# Stepwise replacements in a minibinder against threonylcarbamoyl-AMP synthase

The target was threonylcarbamoyl-AMP synthase from *Aliikangiella*.

Target sequence: MLSRESINNAVDAVRAGGVIAYPTESVYGLGCDPDNNHALNQILAIKRREAHKGLIILVSQIEQAFPYIQKLSSAQLEQITQIEPRATTWLIPRQANVSELLCGQHPKLAVRITQHPVANAICEELNSALVSTSCNLAGEEALTSELQVKTLMPEGIDYVVGGEVGGQSPSRIVDIETGVVVRE

Starting binder sequence: MNKYGFVTDDEFNFAYKMGKLLKYISRIDNGVDVEQSKKNIEELLKTFSKEELKLAIKIVEARR

Backbone model:
């Protein structure tokens, strides 16, 4: 559940360049520091994913994404910061120096402002963006509990945060530049 | 198709192609580079899957 100790342990692991597993709005996620290529490679290795596949970043506040994205207009900022019941992941033009491990060859980065109590608390304590992707092996269903993660995932996860997933369907995906809804 | 918390390559690519499609349509509507834009649309649509075409049509119709 949400405890100061478990959040602090997760944050310590991320800051040390480790990989954490933590609950999100839908399923358990794998996360790390977006600036740490070793940690990013570890996530990709756990998932048996090629480096060109993009991940997302979670933030508790949009300002935490600013090192990774191009400047947003006032209208875009107003739009993306509205609190909505359904989670939305925004595709935002990225900065050129963002790691290819994070975004592959795509010119945009996927960003979500998380309202999940555990994910939000981790981002708040880090005061920075957190990498996110579903916690699963390639081709398998994403995991939804701490027990599943500890039992089924291979080595390479430095801390598993307890808590309840939100049980939502996968987020909407919207392109901030065009307003195109890529996934409802 | 991964629907659990991250964006697939296909979803990124669709966003990119859809942006180009909307741009070419806007150019035609404004009478700018009309014939080249029509040609560009023809080539672009060859890269859309059946599912992507369905979605693209809905998006274009909603913007009328």
């Amino acid at each position: 559940m949400l405890s100061r100790e478990s959040i602090n342990n997760a944050v310590d692991a991320v800051r040390a360049g480790g990989v954490i597993a933590y609950p999100t709005e839908s399923v358990y996620g794998l996360g790390c520091d977006p600036d740490n290529n070793h940690a990013l490679n570890q996530i990709l290795a756990i998932k048996r994913r090629e480096a060109h596949k993009g991940l997302i970043i979670l933030v508790s506040q949009i300002e935490q994404a600013f090192p990774y994205i191009q400047k947003l207009s006032s209208a875009q900022l107003e739009q993306i910061t509205q609190i909505e019941p359904r989670a939305t992941t925004w595709l935002i033009p990225r900065q050129a120096n963002v790691s290819e491990l994070l975004c592959g060859q795509h010119p945009k980065l996927a960003v979500r402002i998380t309202q999940h109590p555990v994910a939000n608390a981790i981002c708040e304590e880090l005061n920075s963006a957190l990498v996110s992707t579903s916690c699963n092996l390639a081709g398998e269903e994403a995991l939804t509990s701490e027990l599943q993660v500890k039992t089924l995932m291979p080595e390479g996860i430095d801390y598993v945060v307890g808590g309840e997933v939100g049980g939502q369907s996968p987020s909407r995906i919207v392109d901030i530049e065009t307003g195109v809804v890529v996934r409802e | 198709m991964n629907k659990y918390g991250f964006v697939t390559d296909d979803e990124f690519n669709f966003a990119y192609k859809m942006g180009k499609l909307l741009k070419y349509i806007s150019r035609i509507d404004n009478g700018v580079d009309v014939e080249q834009s029509k040609k560009n649309i023809e080539e672009l649509l060859k890269t859309f899957s059946k599912e992507e075409l369905k979605l693209a049509i809905k998006i274009v119709e909603a913007r009328r």

All structures and outcomes described here were computed, and none was measured in the laboratory.

## 1. F6M/A15F

The calculation strongly disfavored F6M/A15F relative to the starting design. The variant could not be placed reliably on the target. Binder Phe6, in the N-terminal loop, had rested against target Arg49 and Ser134, while Ala15 in helix 1 had only grazed target Leu91, Asp175 and Val182. Losing the first ring or crowding the second site could each have been responsible.

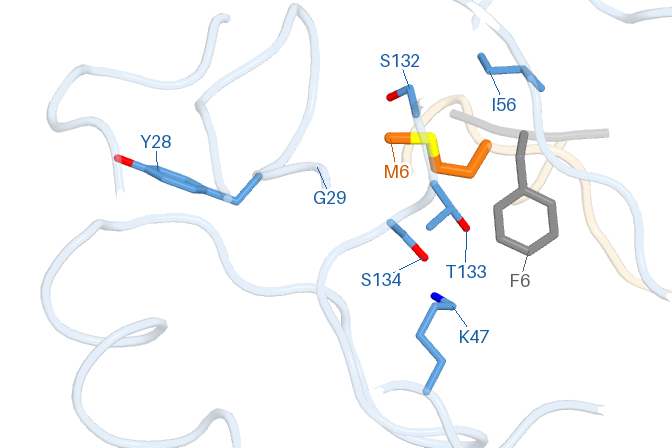
F6M near target Ile56, Ser132, Thr133 and Ser134, with the old side chain in gray, the new one in orange and target residues in blue. Throughout, dashed lines are the polar contacts of just the one model drawn; the text goes by what most predictions agree on, which may be fewer bonds.

## 2. V32E

V32E left the modelled interaction essentially unchanged and was not kept. Neither valine nor glutamate at this binder loop position made lasting contact with the target, so the added charge had no evident partner.

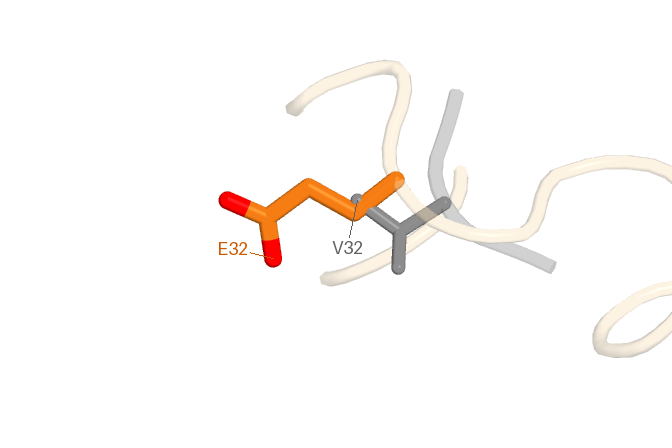
V32E, with no target residue near enough to be drawn.

## 3. L55K

L55K outperformed the starting design in silico and became the current lead. Binder Leu55, in helix 3, had only brushed target Val181 and Val182. Lysine donated a hydrogen bond to the Val182 backbone, suggesting that this edge of the site suited a long polar side chain. The backbone of binder Lys3 also bonded to target Arg183, while binder Phe12 lost contact with target Lys108.

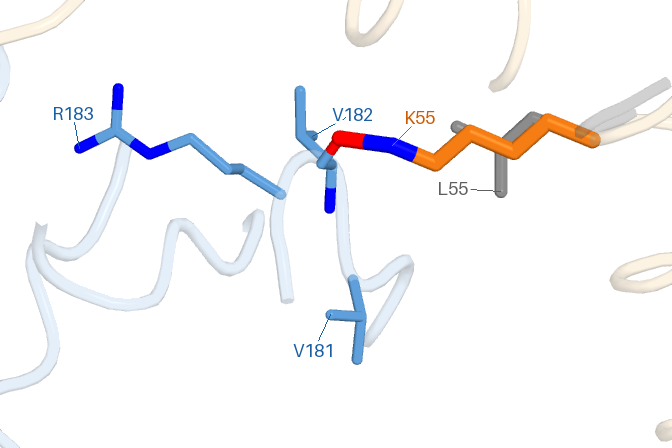
L55K beside target Val181, Val182 and Arg183.

## 4. G5E/Y16P

With G5E/Y16P, the modelled interaction became much weaker, and the replacements were dropped. No dependable binding geometry emerged. Binder Gly5, in the loop, had lain just within reach of target Ile56, and Tyr16 had made no persistent contact. Proline lacks a backbone amide hydrogen and may have disrupted helix 1, although this step alone could not separate the two changes.

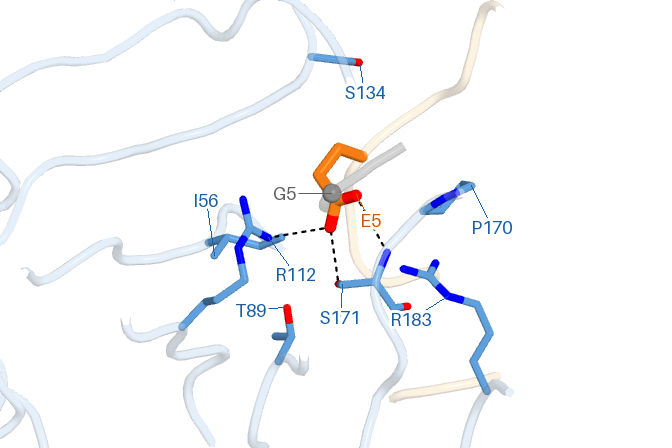
G5E among target Ile56, Arg112, Ser134 and Arg183.

## 5. G5E/E11D

G5E/E11D was favored by the calculation, and both replacements were carried forward. Where glycine had offered little, binder Glu5 formed a salt bridge with target Arg49 and a hydrogen bond from its backbone to Arg183. In helix 1, the shorter Asp11 lay against target Ile173 and Val182 but lacked the salt bridge that Glu11 had made with Arg183.

The loop also resettled. Binder Phe6 reached target Val27 and binder Val7 reached Gly54 and Ile56, while binder Lys3 and Tyr4 gave up contacts. The new charge pair was a plausible source of the gain, though neither replacement was tested alone. That Glu5 was accepted here pointed to proline as the problem in step 4.

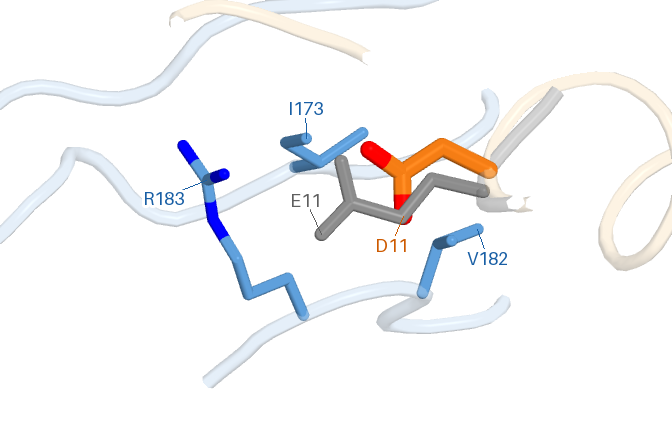
E11D beside target Ile173, Val182 and Arg183.

## 6. V7A/A15T

V7A/A15T underperformed the current lead by a wide margin in silico. The model no longer settled on a trustworthy complex. Binder Val7 had occupied a nonpolar patch formed by target Gly54, Ile56 and Ala110, which alanine would fill less well. Binder Ala15 had sat against target Asp175, where a branched threonine might not fit. Either change could account for the loss.

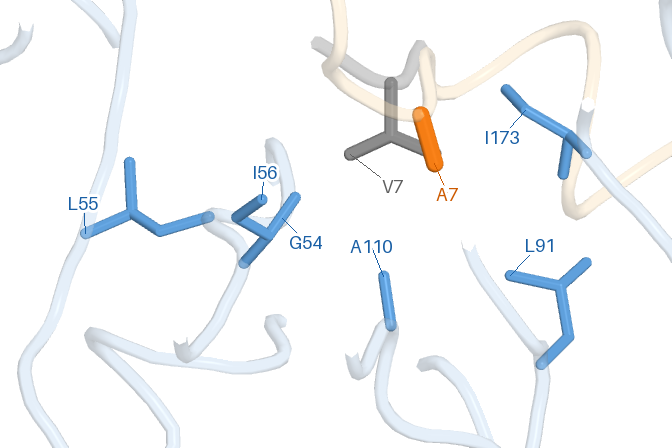
V7A near target Gly54, Ile56, Leu91, Ala110 and Ile173.

## 7. F12L/I59E

The calculation did not distinguish F12L/I59E from the current lead, which was retained. In helix 1, binder Phe12 had spanned target Leu91, His106, Lys108, Leu109 and Ala110, whereas leucine reached only Leu91 and His106. In helix 3, Glu59 preserved the isoleucine's contact with target Val180 and added a hydrogen bond to the Val181 backbone. Either both replacements were tolerated, or the new bond offset the smaller hydrophobic surface.

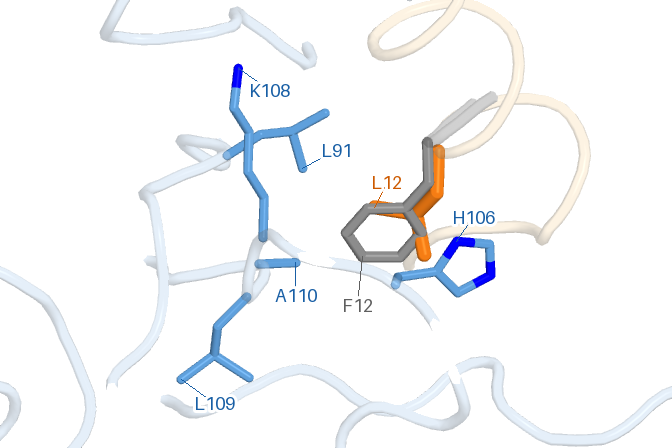
F12L near target Leu91, His106, Lys108, Leu109 and Ala110.

## 8. D9N/A15D

D9N/A15D was heavily disfavored by the calculation. Its position on the target could not be resolved. Binder Asp9, in helix 1, had made hydrogen bonds to target His52 and His106 and a salt bridge with Lys53, and neutral asparagine could not sustain that charge pairing. A15D put a larger, negative side chain next to target Asp175. Both changes were chemically unpromising, and their effects were not separated.

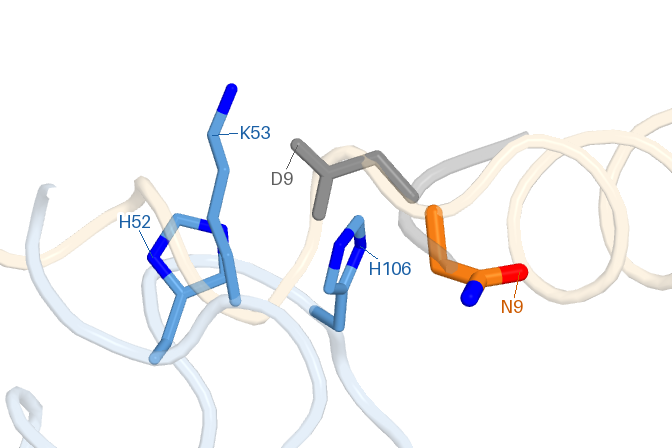
D9N, overlaid on the earlier design's pose, near target His52, Lys53 and His106.

## 9. D11L/F14M

The modelled interaction weakened sharply with D11L/F14M, and the pair was discarded. Binder Leu11 kept the aspartate's contact with target Val182 but lost Ile173, and it removed a negative charge near Arg183. Met14 only skimmed Val182, against which the phenylalanine ring had rested.

In the binder loop, Glu5 gained a salt bridge with target Arg112 but lost its backbone bond to Arg183, and Phe6 left Val27 and Ile56. A looser fit of helix 1 may thus have disturbed the loop as well.

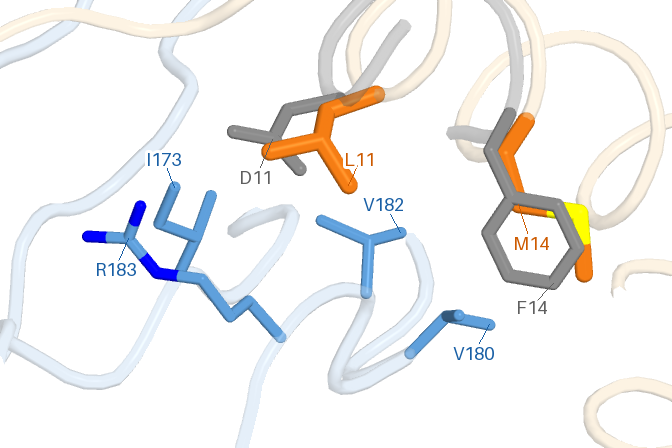
D11L/F14M beside target Ile173, Val180, Val182 and Arg183.

## 10. K54E

K54E performed on a par with the current lead in silico and was not adopted. This position in binder helix 3 made no sustained contact with the target before or after the charge reversal, consistent with the lack of effect.

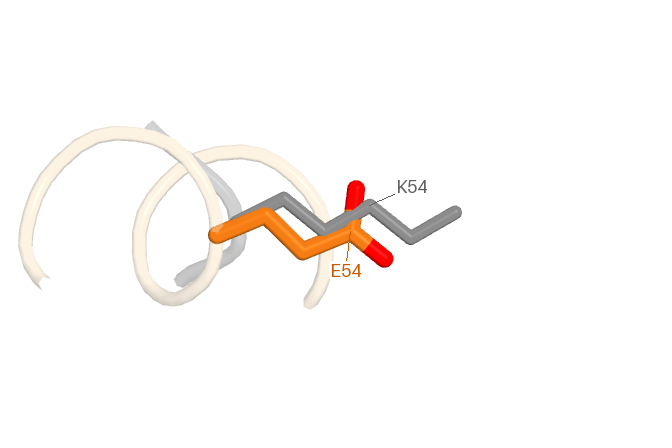
K54E, with no target residue close enough to appear.

## 11. F12M/A15M

F12M/A15M fell far short of the current lead in silico. Binder Met12 retained only target Leu91 and His106 from the phenylalanine's broad footprint. Met15 extended beyond target Asp175 to Leu91, Lys108 and Val182, but binder Asp9 lost its hydrogen bonds to target His52 and His106.

Leucine had shown the same reduced footprint at position 12 in step 7 without an overall penalty, so suspicion fell on Met15. Its bulk may have wedged helix 1 out of place despite the added contacts.

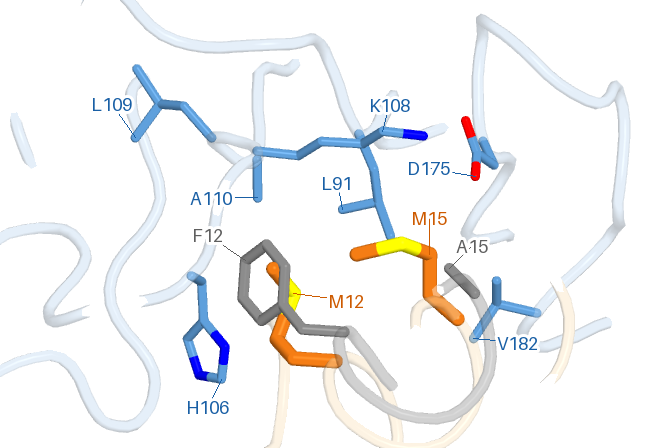
F12M/A15M near target Leu91, His106, Lys108, Asp175 and Val182.

## 12. F6H/D9K

The calculation disfavored F6H/D9K, and the current lead stood. Binder Phe6 had nestled among target Val27, Ile56, Ser132, Thr133 and Ser134. The more polar histidine left this site for target Lys53, though its backbone still bonded to Arg183. Binder Lys9 lost the aspartate's bonds to target His52, Lys53 and His106, as expected for a positive charge facing a basic patch. The binder shifted, and new bonds from its Glu5 to target Arg112 and Ser171 evidently did not compensate.

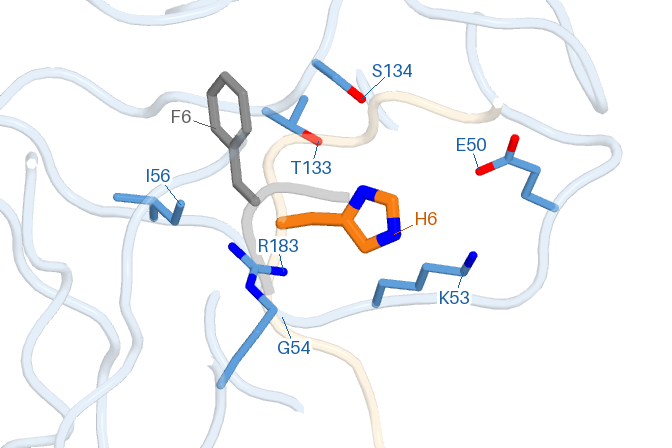
F6H near target Lys53, Ile56, Thr133, Ser134 and Arg183.

## 13. V32E/E61K

The modelled interaction became stronger with V32E/E61K, and this variant took over as the current lead. Neither binder position, 32 in a loop or 61 in helix 3, engaged the target consistently before or after, so the contacts did not explain the gain. V32E alone had been neutral in step 2, which hinted at E61K or the combination, but that test had used an earlier design.

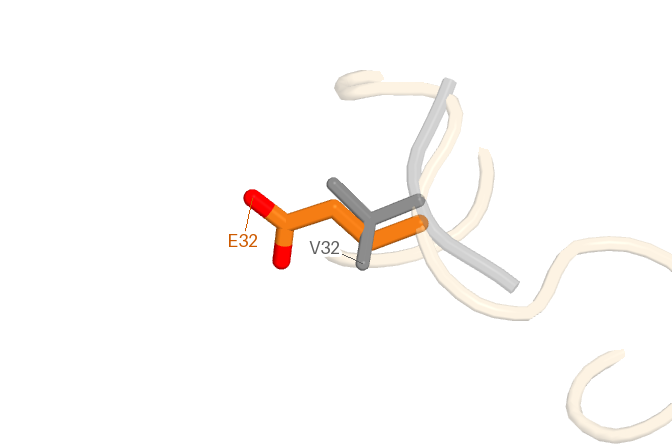
V32E, with no target residue within drawing range.

## 14. Y4R/E5W

Y4R/E5W underperformed in silico and was set aside. Binder Tyr4 had lain against target Val27, Ala142 and Pro170. Arginine abandoned that surface and, although its backbone bonded to target Arg183, brought a like charge close to that residue. Binder Trp5 covered target Ser26, Val27, Ser169 and Pro170 but forfeited the glutamate's salt bridge with Arg49 and backbone bond to Arg183. The loop had probably become too positive for these arginines.

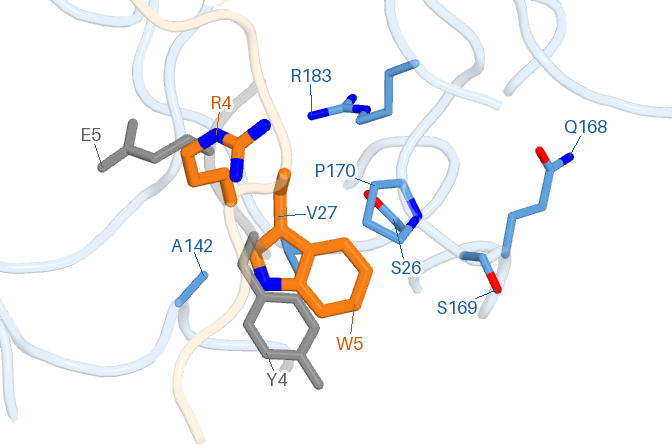
Y4R/E5W near target Ser26, Val27, Ala142, Pro170 and Arg183.

## 15. Y4N/D9E

Y4N/D9E outperformed the current lead in silico, and both replacements were kept. Binder Asn4 held on to target Val27 and Ala142 without reaching Pro170, suggesting that the aromatic ring was dispensable. Binder Glu9 preserved the hydrogen bonds to target His52 and His106 and also lay against Lys53, while binder Phe12 lost contact with Lys108. The longer acid may have suited this basic patch better, but its contribution was not isolated.

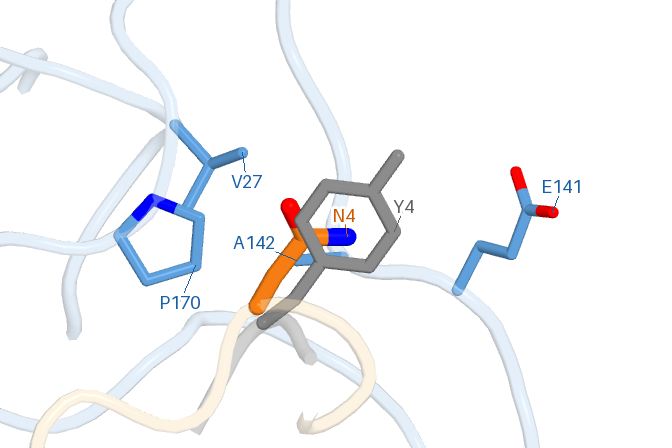
Y4N near target Val27, Glu141, Ala142 and Pro170.

## Final design and preferences of the target

The best design came from step 15 and carried Y4N/G5E/D9E/E11D/V32E/L55K/E61K. Its modelled interaction was much stronger than that of the starting design, and its interface was predicted with confidence.

Final binder sequence: MNKNEFVTEDDFNFAYKMGKLLKYISRIDNGEDVEQSKKNIEELLKTFSKEELKKAIKIVKARR

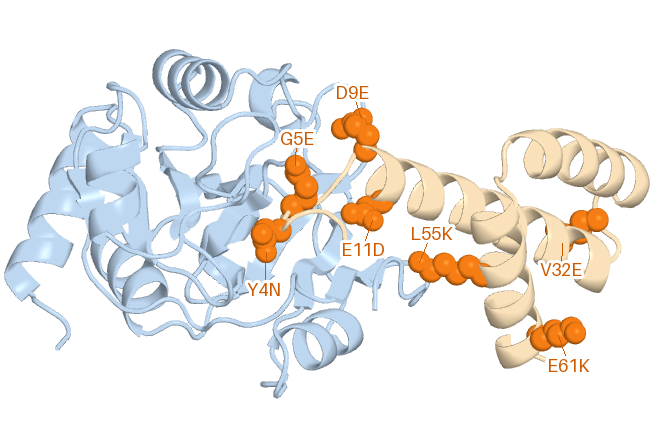
The final complex, with the target in pale blue, the binder in pale orange and side chains that differ from the start as orange spheres.

The predictions favored a binder whose N-terminal loop and helix 1 combined acidic and hydrophobic side chains. Binder Glu5 paired with target Arg49, Glu9 bonded to His52 and His106 beside Lys53, and Asp11 formed a salt bridge with Arg183 in the final model. Binder Phe6 filled the site between target Val27, Ile56 and Ser134, and Val7 covered Ile56, Ala110 and Ile173. Position 12 appeared to need a hydrophobe against target Leu91 and His106, with leucine a possible alternative to phenylalanine.

Along the target's C-terminal stretch, the models favored nonpolar cover together with hydrogen bonds to the backbone. Binder Phe14 lay against target Val182, and Met18 and Ile59 against Val180. Binder Lys55, the only gain traced to a single replacement, bonded to the backbone of target Val182, and Arg63 to that of Thr178.

The calculation disfavored variants with anything larger than alanine at binder position 15, proline within helix 1, or positive charge at 4 or 9. It also disfavored those that replaced Phe6, Val7 or Phe14 or removed the acids at 5, 9 or 11. Each of these changes was tested alongside another, so the individual cautions remain inferences.